# Minibinder mutations against the N-terminal helix of a Desulfurella acyltransferase

A phenylalanine midway along the N-terminal helix of Desulfurella 1-acyl-sn-glycerol-3-phosphate acyltransferase marks the centre of an aromatic-rich site, addressed here by a 71-residue minibinder. All structures and binding effects described are computational predictions, not measurements.

Target sequence: MFSFLKWIKIVFYLFFYYFTQKNTKIAIKKLSEKTIKICKTRIIFNKTNINSKNFVIMATHKSYFDIFCIEHCFGDAKIIWFAKQELFKIPFYGHMLKETGALSVDRKSVIKSALAIRKLLKEKKDNVAFAIFPYGTRKHTNDFKSGGIYFAKKLKLPIIPVRIDGSCNVMPPGKITIKENQTVNVKVFEAINYNEDFDKIESILKNII

Starting binder: DEEEELREELREVMELAAEVLEKLLERKGSNNPGARVALAIMLEVLDFLSERFDFRDFFRRRRRRRRRRRR

Predicted starting complex, target first:
């Protein structure tokens, strides 16, 4: 019952922030902070300087909680998420994703939109981070999806590897359970230049995330 | 006590629900499809909770506070 009420609270805070904040990206940041507080999670985060205005985060994904960790740790950036096509069909949530500018993980869609995105990034001064999970959240997910590497190379953006440990203890995948008072470690690694060989980038990422 | 913690959790949920409903009602005349979906989800959740908990004390106390402020 506690976990169920906590999920209801998270959903109602999503509605509250969506309808009270100036824009959906601010609403998502506030929801992420509130969710971390609701779960009473301790986040250990190594703050690092990223020498680029725009970059691609490629992160571990073992739990829904990873999304809140990324939003928290990269709070100074507007985060544009790559999401599976089926997420855009979820009532309310899919509509919200479209408003944030979320992108499909489909490789063809990524390539087609890359040039338009690069033009927009040159015209805007905002810090924009693109976030992708190259692995899934499943115990049996073992396929590395390279769409993020192609995206980073096409946009000429550095890749920021991020390892997230402990998030599955907070929100175990496939379960309604929420465990309080857990520690999550978020480690940001040295930026990888988009010019590096594809196979080298992939190898580095596989060893980190 | 777990029972007391559960009642506090429910109270916080109900207070948040009231705040969200107020914000949804302030958007009268909005044709925002998200507002309609959010309202539908909230009503289903509140109906589910009402079958398991007694809400009458919470709503009675809230109405009393509003009446005193107006007087």
């Amino acid at each position: 019952m506690f976990s169920f009420l906590k999920w209801i609270k998270i959903v109602f805070y999503l509605f509250f922030y969506y309808f009270t904040q100036k824009n959906t990206k601010i609403a998502i940041k506030k929801l992420s902070e509130k969710t971390i507080k609701i779960c009473k999670t301790r986040i250990i985060f190594n703050k690092t300087n990223i020498n680029s205005k725009n970059f691609v985060i490629m992160a571990t994904h073992k739990s829904y909680f990873d999304i809140f960790c990324i939003e928290h740790c990269f709070g100074d950036a507007k985060i544009i998420w790559f999401a599976k096509q089926e997420l855009f069909k979820i009532p309310f949530y899919g509509h919200m994703l479209k408003e944030t500018g979320a992108l499909s993980v489909d490789r063809k869609s990524v390539i087609k939109s890359a040039l338009a995105i690069r033009k927009l990034l040159k015209e805007k001064k905002d810090n924009v981070a693109f976030a992708i999970f190259p692995y899934g959240t499943r115990k049996h997910t073992n396929d590395f999806k390279s769409g993020g590497i192609y995206f980073a190379k096409k946009l000429k953006l550095p890749i920021i590897p991020v390892r997230i440990d402990g998030s599955c203890n907070v929100m175990p995948p496939g379960k309604i359970t929420i465990k309080e008072n857990q520690t999550v470690n978020v480690k940001v690694f040295e930026a990888i230049n988009y010019n590096e060989d594809f196979d080298k980038i992939e190898s580095i990422l596989k060893n980190i995330i | 006590d777990e029972e007391e913690e559960l009642r506090e959790e429910l109270r916080e949920v109900m207070e948040l629900a009231a705040e969200v409903l107020e914000k949804l009602l302030e958007r009268k005349g909005s044709n925002n499809p998200g507002a309609r979906v959010a309202l539908a989800i909230m009503l289903e959740v509140l109906d589910f909770l009402s079958e398991r908990f007694d809400f009458r004390d919470f709503f009675r106390r809230r109405r009393r506070r509003r009446r005193r402020r107006r007087r």

That phenylalanine, Phe12, meets binder helices 1 and 2. Helix 1 runs from target Met1 to Thr20, while helix 2 covers target Phe4, Ile8, Phe15 and Phe19 and reaches loop residues Pro91 and Phe92. Each candidate carries binder mutations and is compared with the working design, the best so far.

## L16M

With L16M, the candidate ranks far lower. Binder Leu16, in helix 1, packs against target Lys9, Phe12, Tyr13 and Phe16, whereas the methionine variant cannot be placed confidently. Both side chains are hydrophobic, so this pocket may depend on leucine's compact, branched shape.

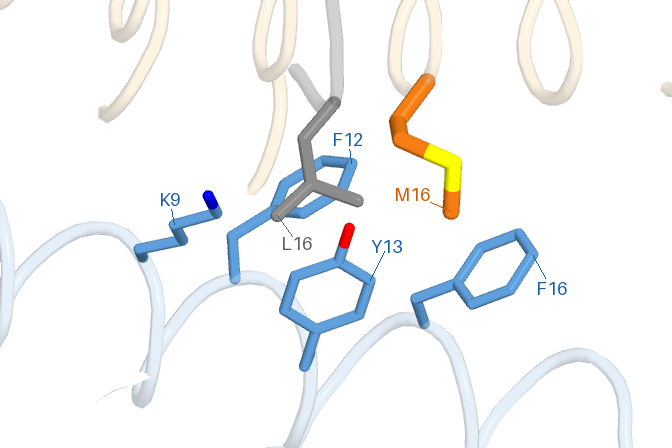
L16M, with the old side chain in gray, the new in orange, and target Lys9, Phe12, Tyr13 and Phe16 in blue. Dashes in these pictures mark polar contacts in a single prediction; some don't hold up in repeat predictions, and the text doesn't count them.

## E9Y and V13Y

Together, E9Y and V13Y are far inferior by the score. In helix 1, binder Glu9 touches target Leu5 and forms salt bridges with target Lys6 and Lys9, while binder Val13 rests on target Lys9 and Phe12. No reliable complex emerges with the tyrosines, either of which might crowd the interface.

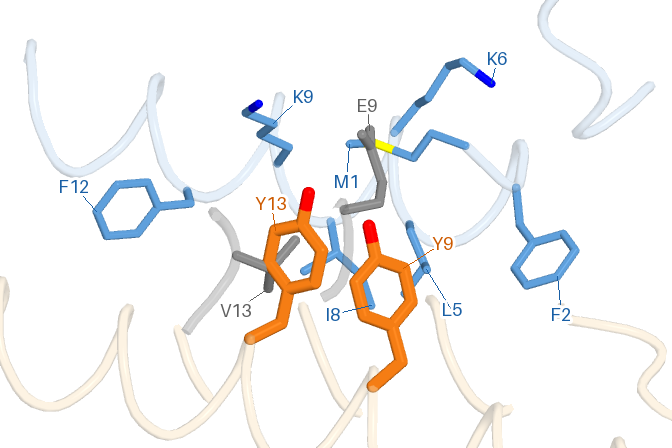
E9Y and V13Y beside target Leu5, Lys6, Lys9 and Phe12.

## V13F and V45I

The candidate bearing V13F and V45I is expected to be a much weaker binder, and its position on the target is uncertain. Binder Val13 and Val45 normally approach target Phe12 from different helices, with Val45 also touching target Ile8. Enlarging them may overfill this space, although the pair cannot show which is responsible.

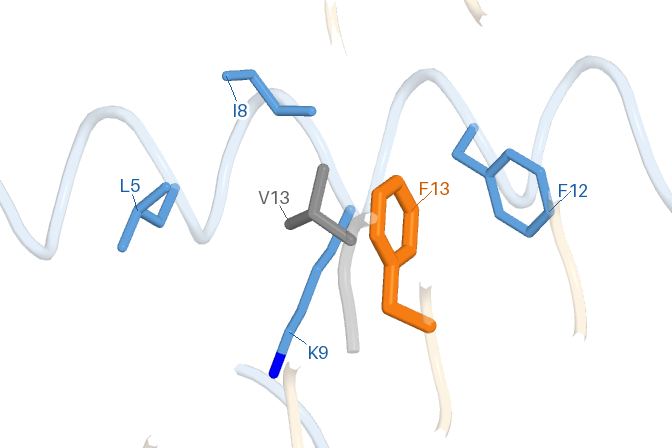
V13F with target Leu5, Ile8, Lys9 and Phe12.

## E9S

E9S alone ranks far lower and leaves no dependable binding mode. Serine lacks the charge that pairs binder Glu9 with the target lysines, and offers little nonpolar surface to target Leu5. Giving up both kinds of interaction plausibly explains the drop.

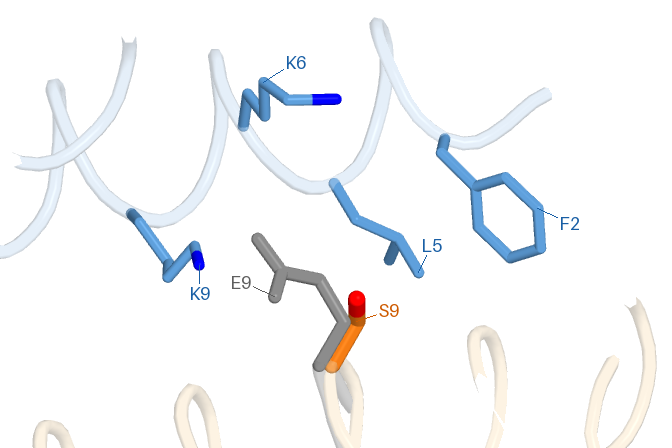
E9S near target Phe2, Leu5, Lys6 and Lys9.

## G34M

G34M is expected to give a much stronger binder. Binder Gly34, in helix 2, only grazes target Phe19 and Phe92; methionine packs against both and reaches target Tyr18 and His95. Its flexible, sulfur-containing side chain suits aromatic surroundings and probably fills space that glycine leaves empty.

Helix 1 contacts also shift: binder Leu10 and Val13 replace Leu6 on target Leu5, binder Val20 gains target Phe12, and binder Leu16 loses target Phe16. This candidate becomes the working design.

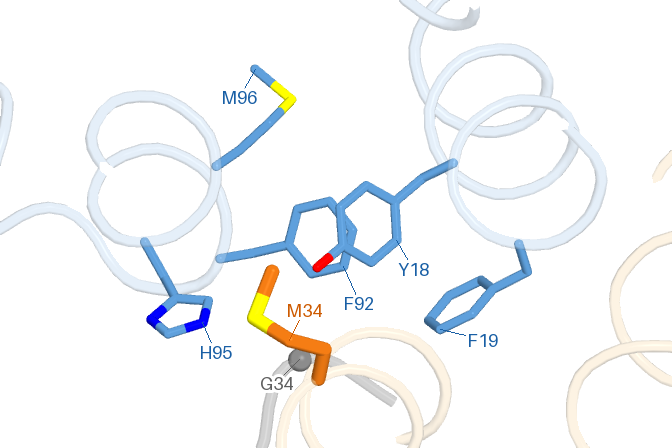
G34M among target Tyr18, Phe19, Phe92, His95 and Met96.

## R27K and F59L

Combining R27K with F59L leaves the ranking about the same. Binder Arg27, in helix 1, hydrogen-bonds to the backbone of target Phe19, which lysine scarcely reaches. Binder position 59, in helix 3, makes no lasting target contact either way. The hydrogen bond appears dispensable, and neither mutation is kept.

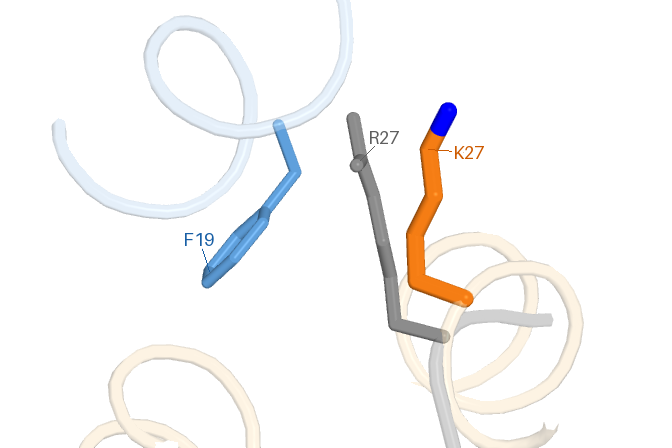
R27K next to target Phe19.

## E9I and R27F

E9I with R27F is superior by the score. Binder Ile9 gives up the salt bridges but packs on target Phe2 as well as Leu5. Binder Phe27 trades the backbone hydrogen bond for packing against target Phe19. Both add nonpolar surface opposite nonpolar residues, so either could supply the gain.

Binder Leu6 regains target Leu5 and binder Leu16 regains target Phe16, while binder Val13, Val20 and Lys23 lose target Leu5, Phe12 and Phe16, respectively. Both mutations join Met34 in the working design.

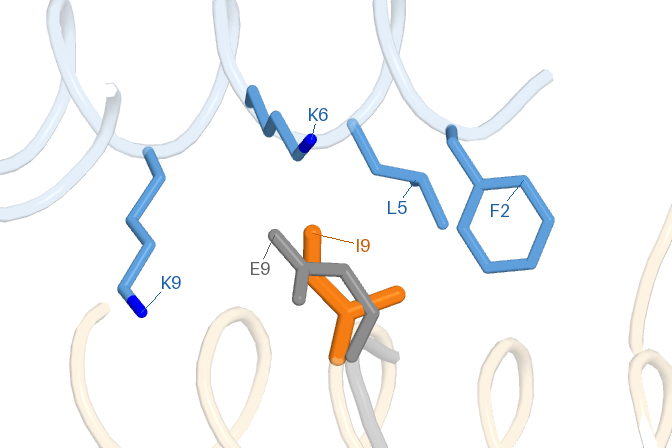
E9I with target Phe2, Leu5, Lys6 and Lys9.

## M42S and V45I

M42S and V45I, both in helix 2, send the candidate far down the ranking. Binder Met42 spans target Phe12 and Phe15, but serine retains only Phe12, possibly leaving a gap between the rings. Binder Ile45 keeps valine's partners. Elsewhere, binder Val20 gains target Phe15, and binder Glu5 approaches the like charge of target Glu180.

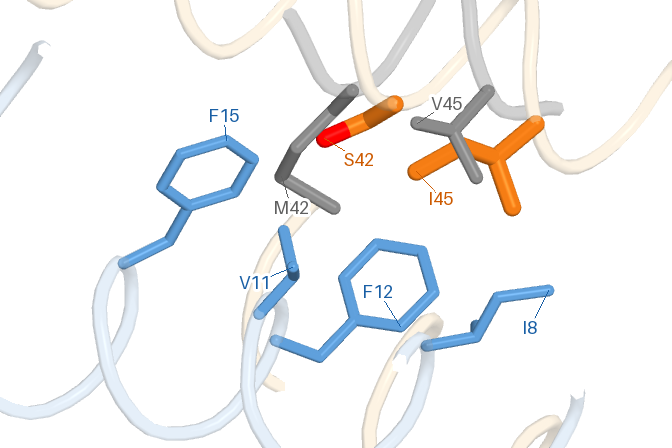
M42S and V45I facing target Ile8, Val11, Phe12 and Phe15.

## V45I

On its own, V45I is essentially level by the score and is not adopted. Isoleucine covers target Ile8 and Phe12 as valine does, so the extra carbon seems tolerated. This points to M42S as the cause of the preceding loss, and casts suspicion on V13F in the earlier pair.

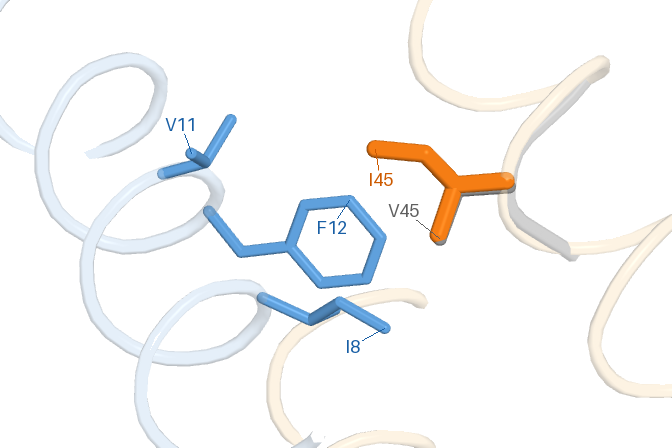
V45I beside target Ile8, Val11 and Phe12.

## M42S and F53Y

A much weaker binder is expected from M42S with F53Y, and no credible complex is modelled. Serine removes the bulk of binder Met42 between target Phe12 and Phe15, while tyrosine adds a hydroxyl to binder Phe53, a loop residue resting on target Met1. Either could contribute.

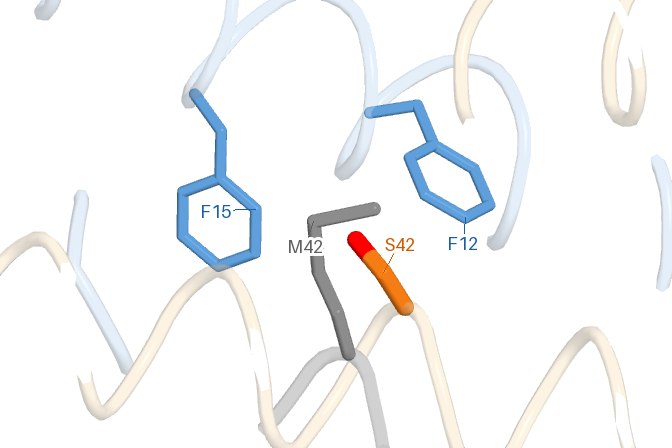
M42S opposite target Phe12 and Phe15.

## F53Y

F53Y by itself ranks far lower. Where phenylalanine packs on target Met1, tyrosine merely brushes target Met1 and Leu5, suggesting that its hydroxyl sits poorly in this nonpolar spot. Binder Leu6 also loses target Leu5, binder Glu12 packs on target Lys9, and binder Glu5 again nears target Glu180.

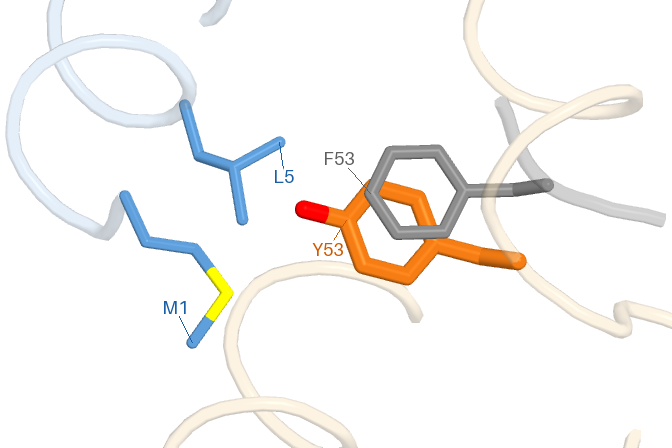
F53Y near target Met1 and Leu5.

## A38F and M42Q

The pairing of A38F and M42Q is markedly inferior by the score, with no trustworthy placement. Binder Ala38, in helix 2, nestles among target Phe15, Phe19 and Phe92, where another ring may not fit. Glutamine has about methionine's length but brings a polar amide toward target Phe12 and Phe15. Their effects cannot be separated.

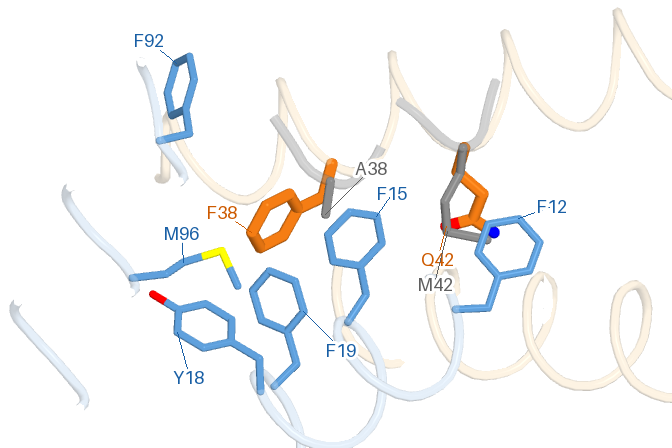
A38F and M42Q among target Phe12, Phe15, Tyr18, Phe19 and Phe92.

## I41V and V45A

Shortening two helix 2 side chains through I41V and V45A lowers the ranking sharply. Binder Val41 still meets target Phe15, but binder Ala45 keeps target Phe12 while losing target Ile8. Binder Leu49 gains target Leu5, and binder Leu6 and Leu16 lose target Met1 and Phe16, respectively. Looser packing from either mutation is a plausible cause.

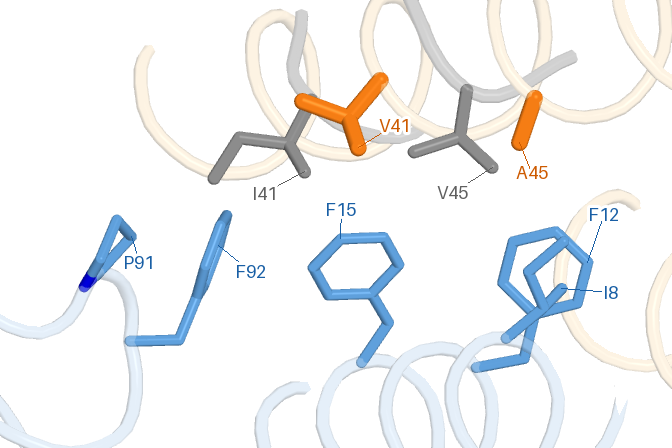
I41V and V45A with target Ile8, Phe12, Phe15, Pro91 and Phe92.

## K23V

The K23V candidate is expected to be a far weaker binder. Binder Lys23, in helix 1, lies against target Thr20, and the valine variant has no well-defined binding mode. That modest contact hardly explains so large an effect, though valine's shorter reach and poorer helix propensity may matter.

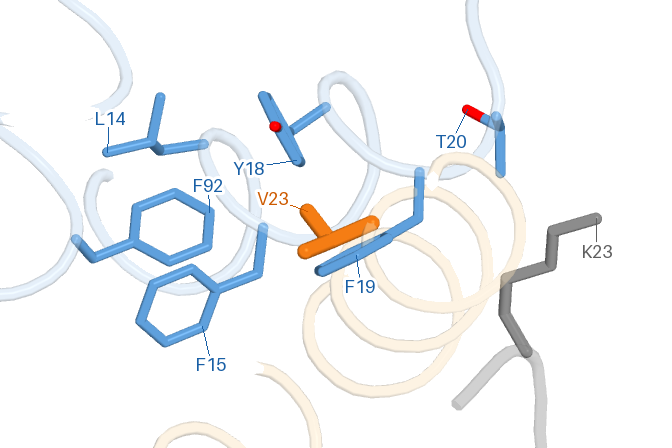
K23V laid onto the earlier design's pose, with target Phe15, Tyr18, Phe19 and Thr20.

## F27K

F27K ranks lower. Lysine makes only glancing contact with target Phe19, in place of ring packing, although binder Phe53 gains target Leu5. Since lysine and arginine seemed interchangeable earlier, Phe27 probably supplies at least part of the gain it shared with Ile9.

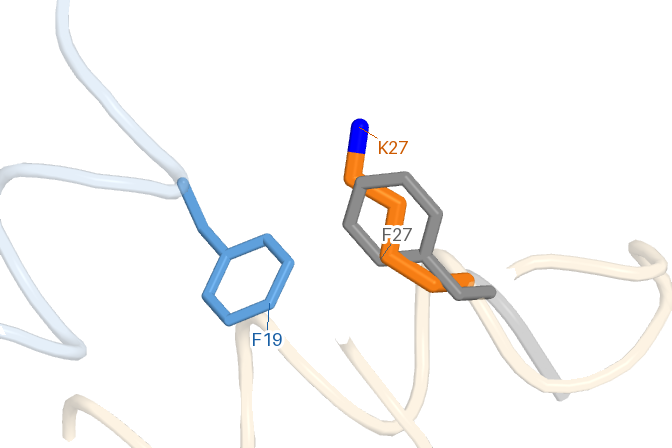
F27K beside target Phe19.

## M14L

M14L makes no appreciable difference to the ranking and is not retained. Binder position 14 lies in helix 1, but neither side chain holds a target contact, which fits a neutral exchange.

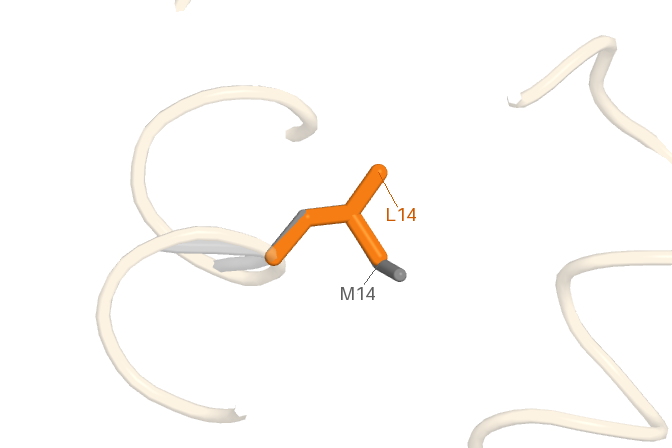
M14L, with no target residue close enough to draw.

## V13T and V45A

With V13T and V45A, the candidate is far inferior by the score. Binder Thr13 still touches target Phe12, and binder Ala45 touches target Ile8 and Phe12, so the direct contacts do not explain the loss. A hydroxyl or a smaller side chain may fit these nonpolar partners less well. Elsewhere, binder Leu16 loses target Lys9, binder Met34 loses target His95, binder Leu49 gains target Leu5, and binder Glu5 nears target Glu180.

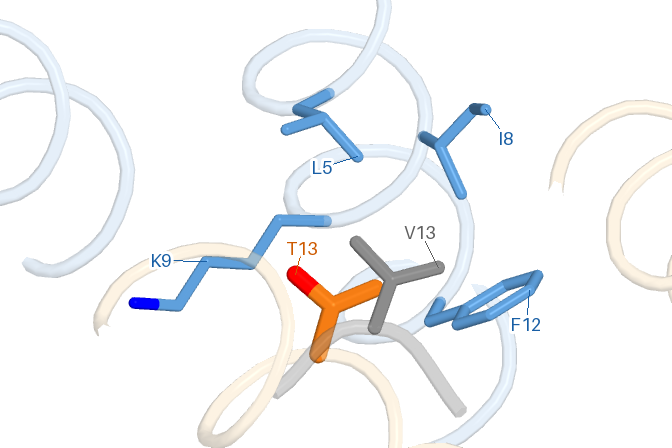
V13T with target Leu5, Ile8, Lys9 and Phe12.

## E15D

The E15D candidate ranks about level with the working design, which stays unchanged. Binder position 15, in helix 1, keeps its charge and has no persistent target contact before or after.

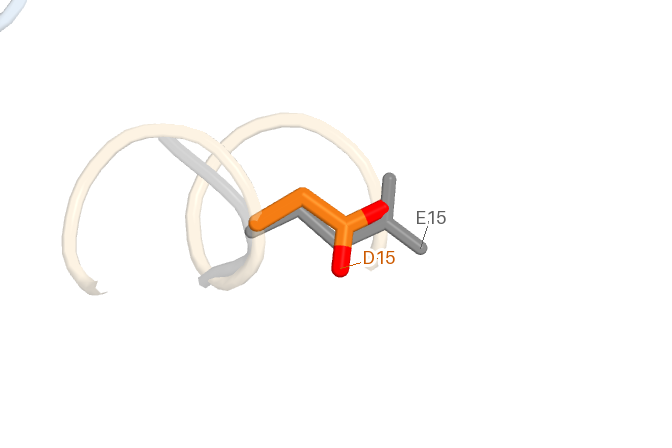
E15D, with no target residue near enough to show.

## The resulting design

The best design carries E9I, R27F and G34M. It ranks far higher than the starting binder, and its interface is predicted with confidence.

Final sequence: DEEEELREILREVMELAAEVLEKLLEFKGSNNPMARVALAIMLEVLDFLSERFDFRDFFRRRRRRRRRRRR

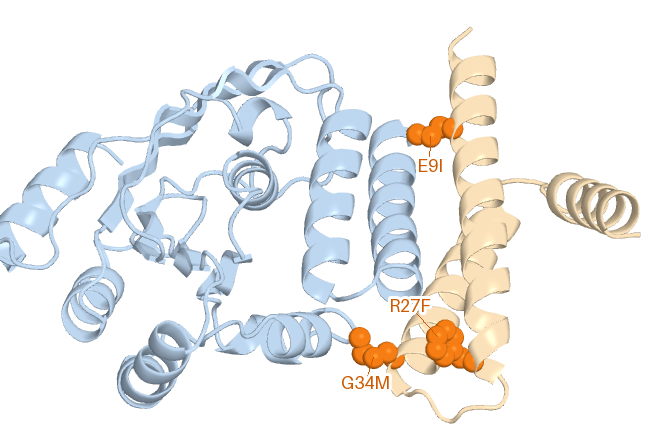
The whole final complex, with the target pale blue, the binder pale orange, and side chains that differ from the start as orange spheres.

## What the predictions favor

The predictions favor close-fitting nonpolar coverage of the target's aromatic face. The clearest gain comes from methionine at binder position 34, against target Tyr18, Phe19, Phe92 and His95, supported by phenylalanine at binder position 27 on target Phe19. Binder position 9 accommodates isoleucine against target Phe2 and Leu5, so its salt bridges seem replaceable, though isoleucine's own benefit is unproven and serine fares badly.

Around target Phe12, the favored binder residues are leucine at 16, methionine at 42, and valine or isoleucine at 45. Binder Phe53 and Lys23 are also best kept, opposite target Met1 and Thr20, while binder positions 14, 15 and 59 appear to tolerate conservative changes.

The predictions disfavor polar groups at binder positions 42 and 53, and methionine at 16. Evidence from paired mutations alone also cautions against rings at binder positions 13 and 38, threonine at 13, and shorter side chains at 41 and 45.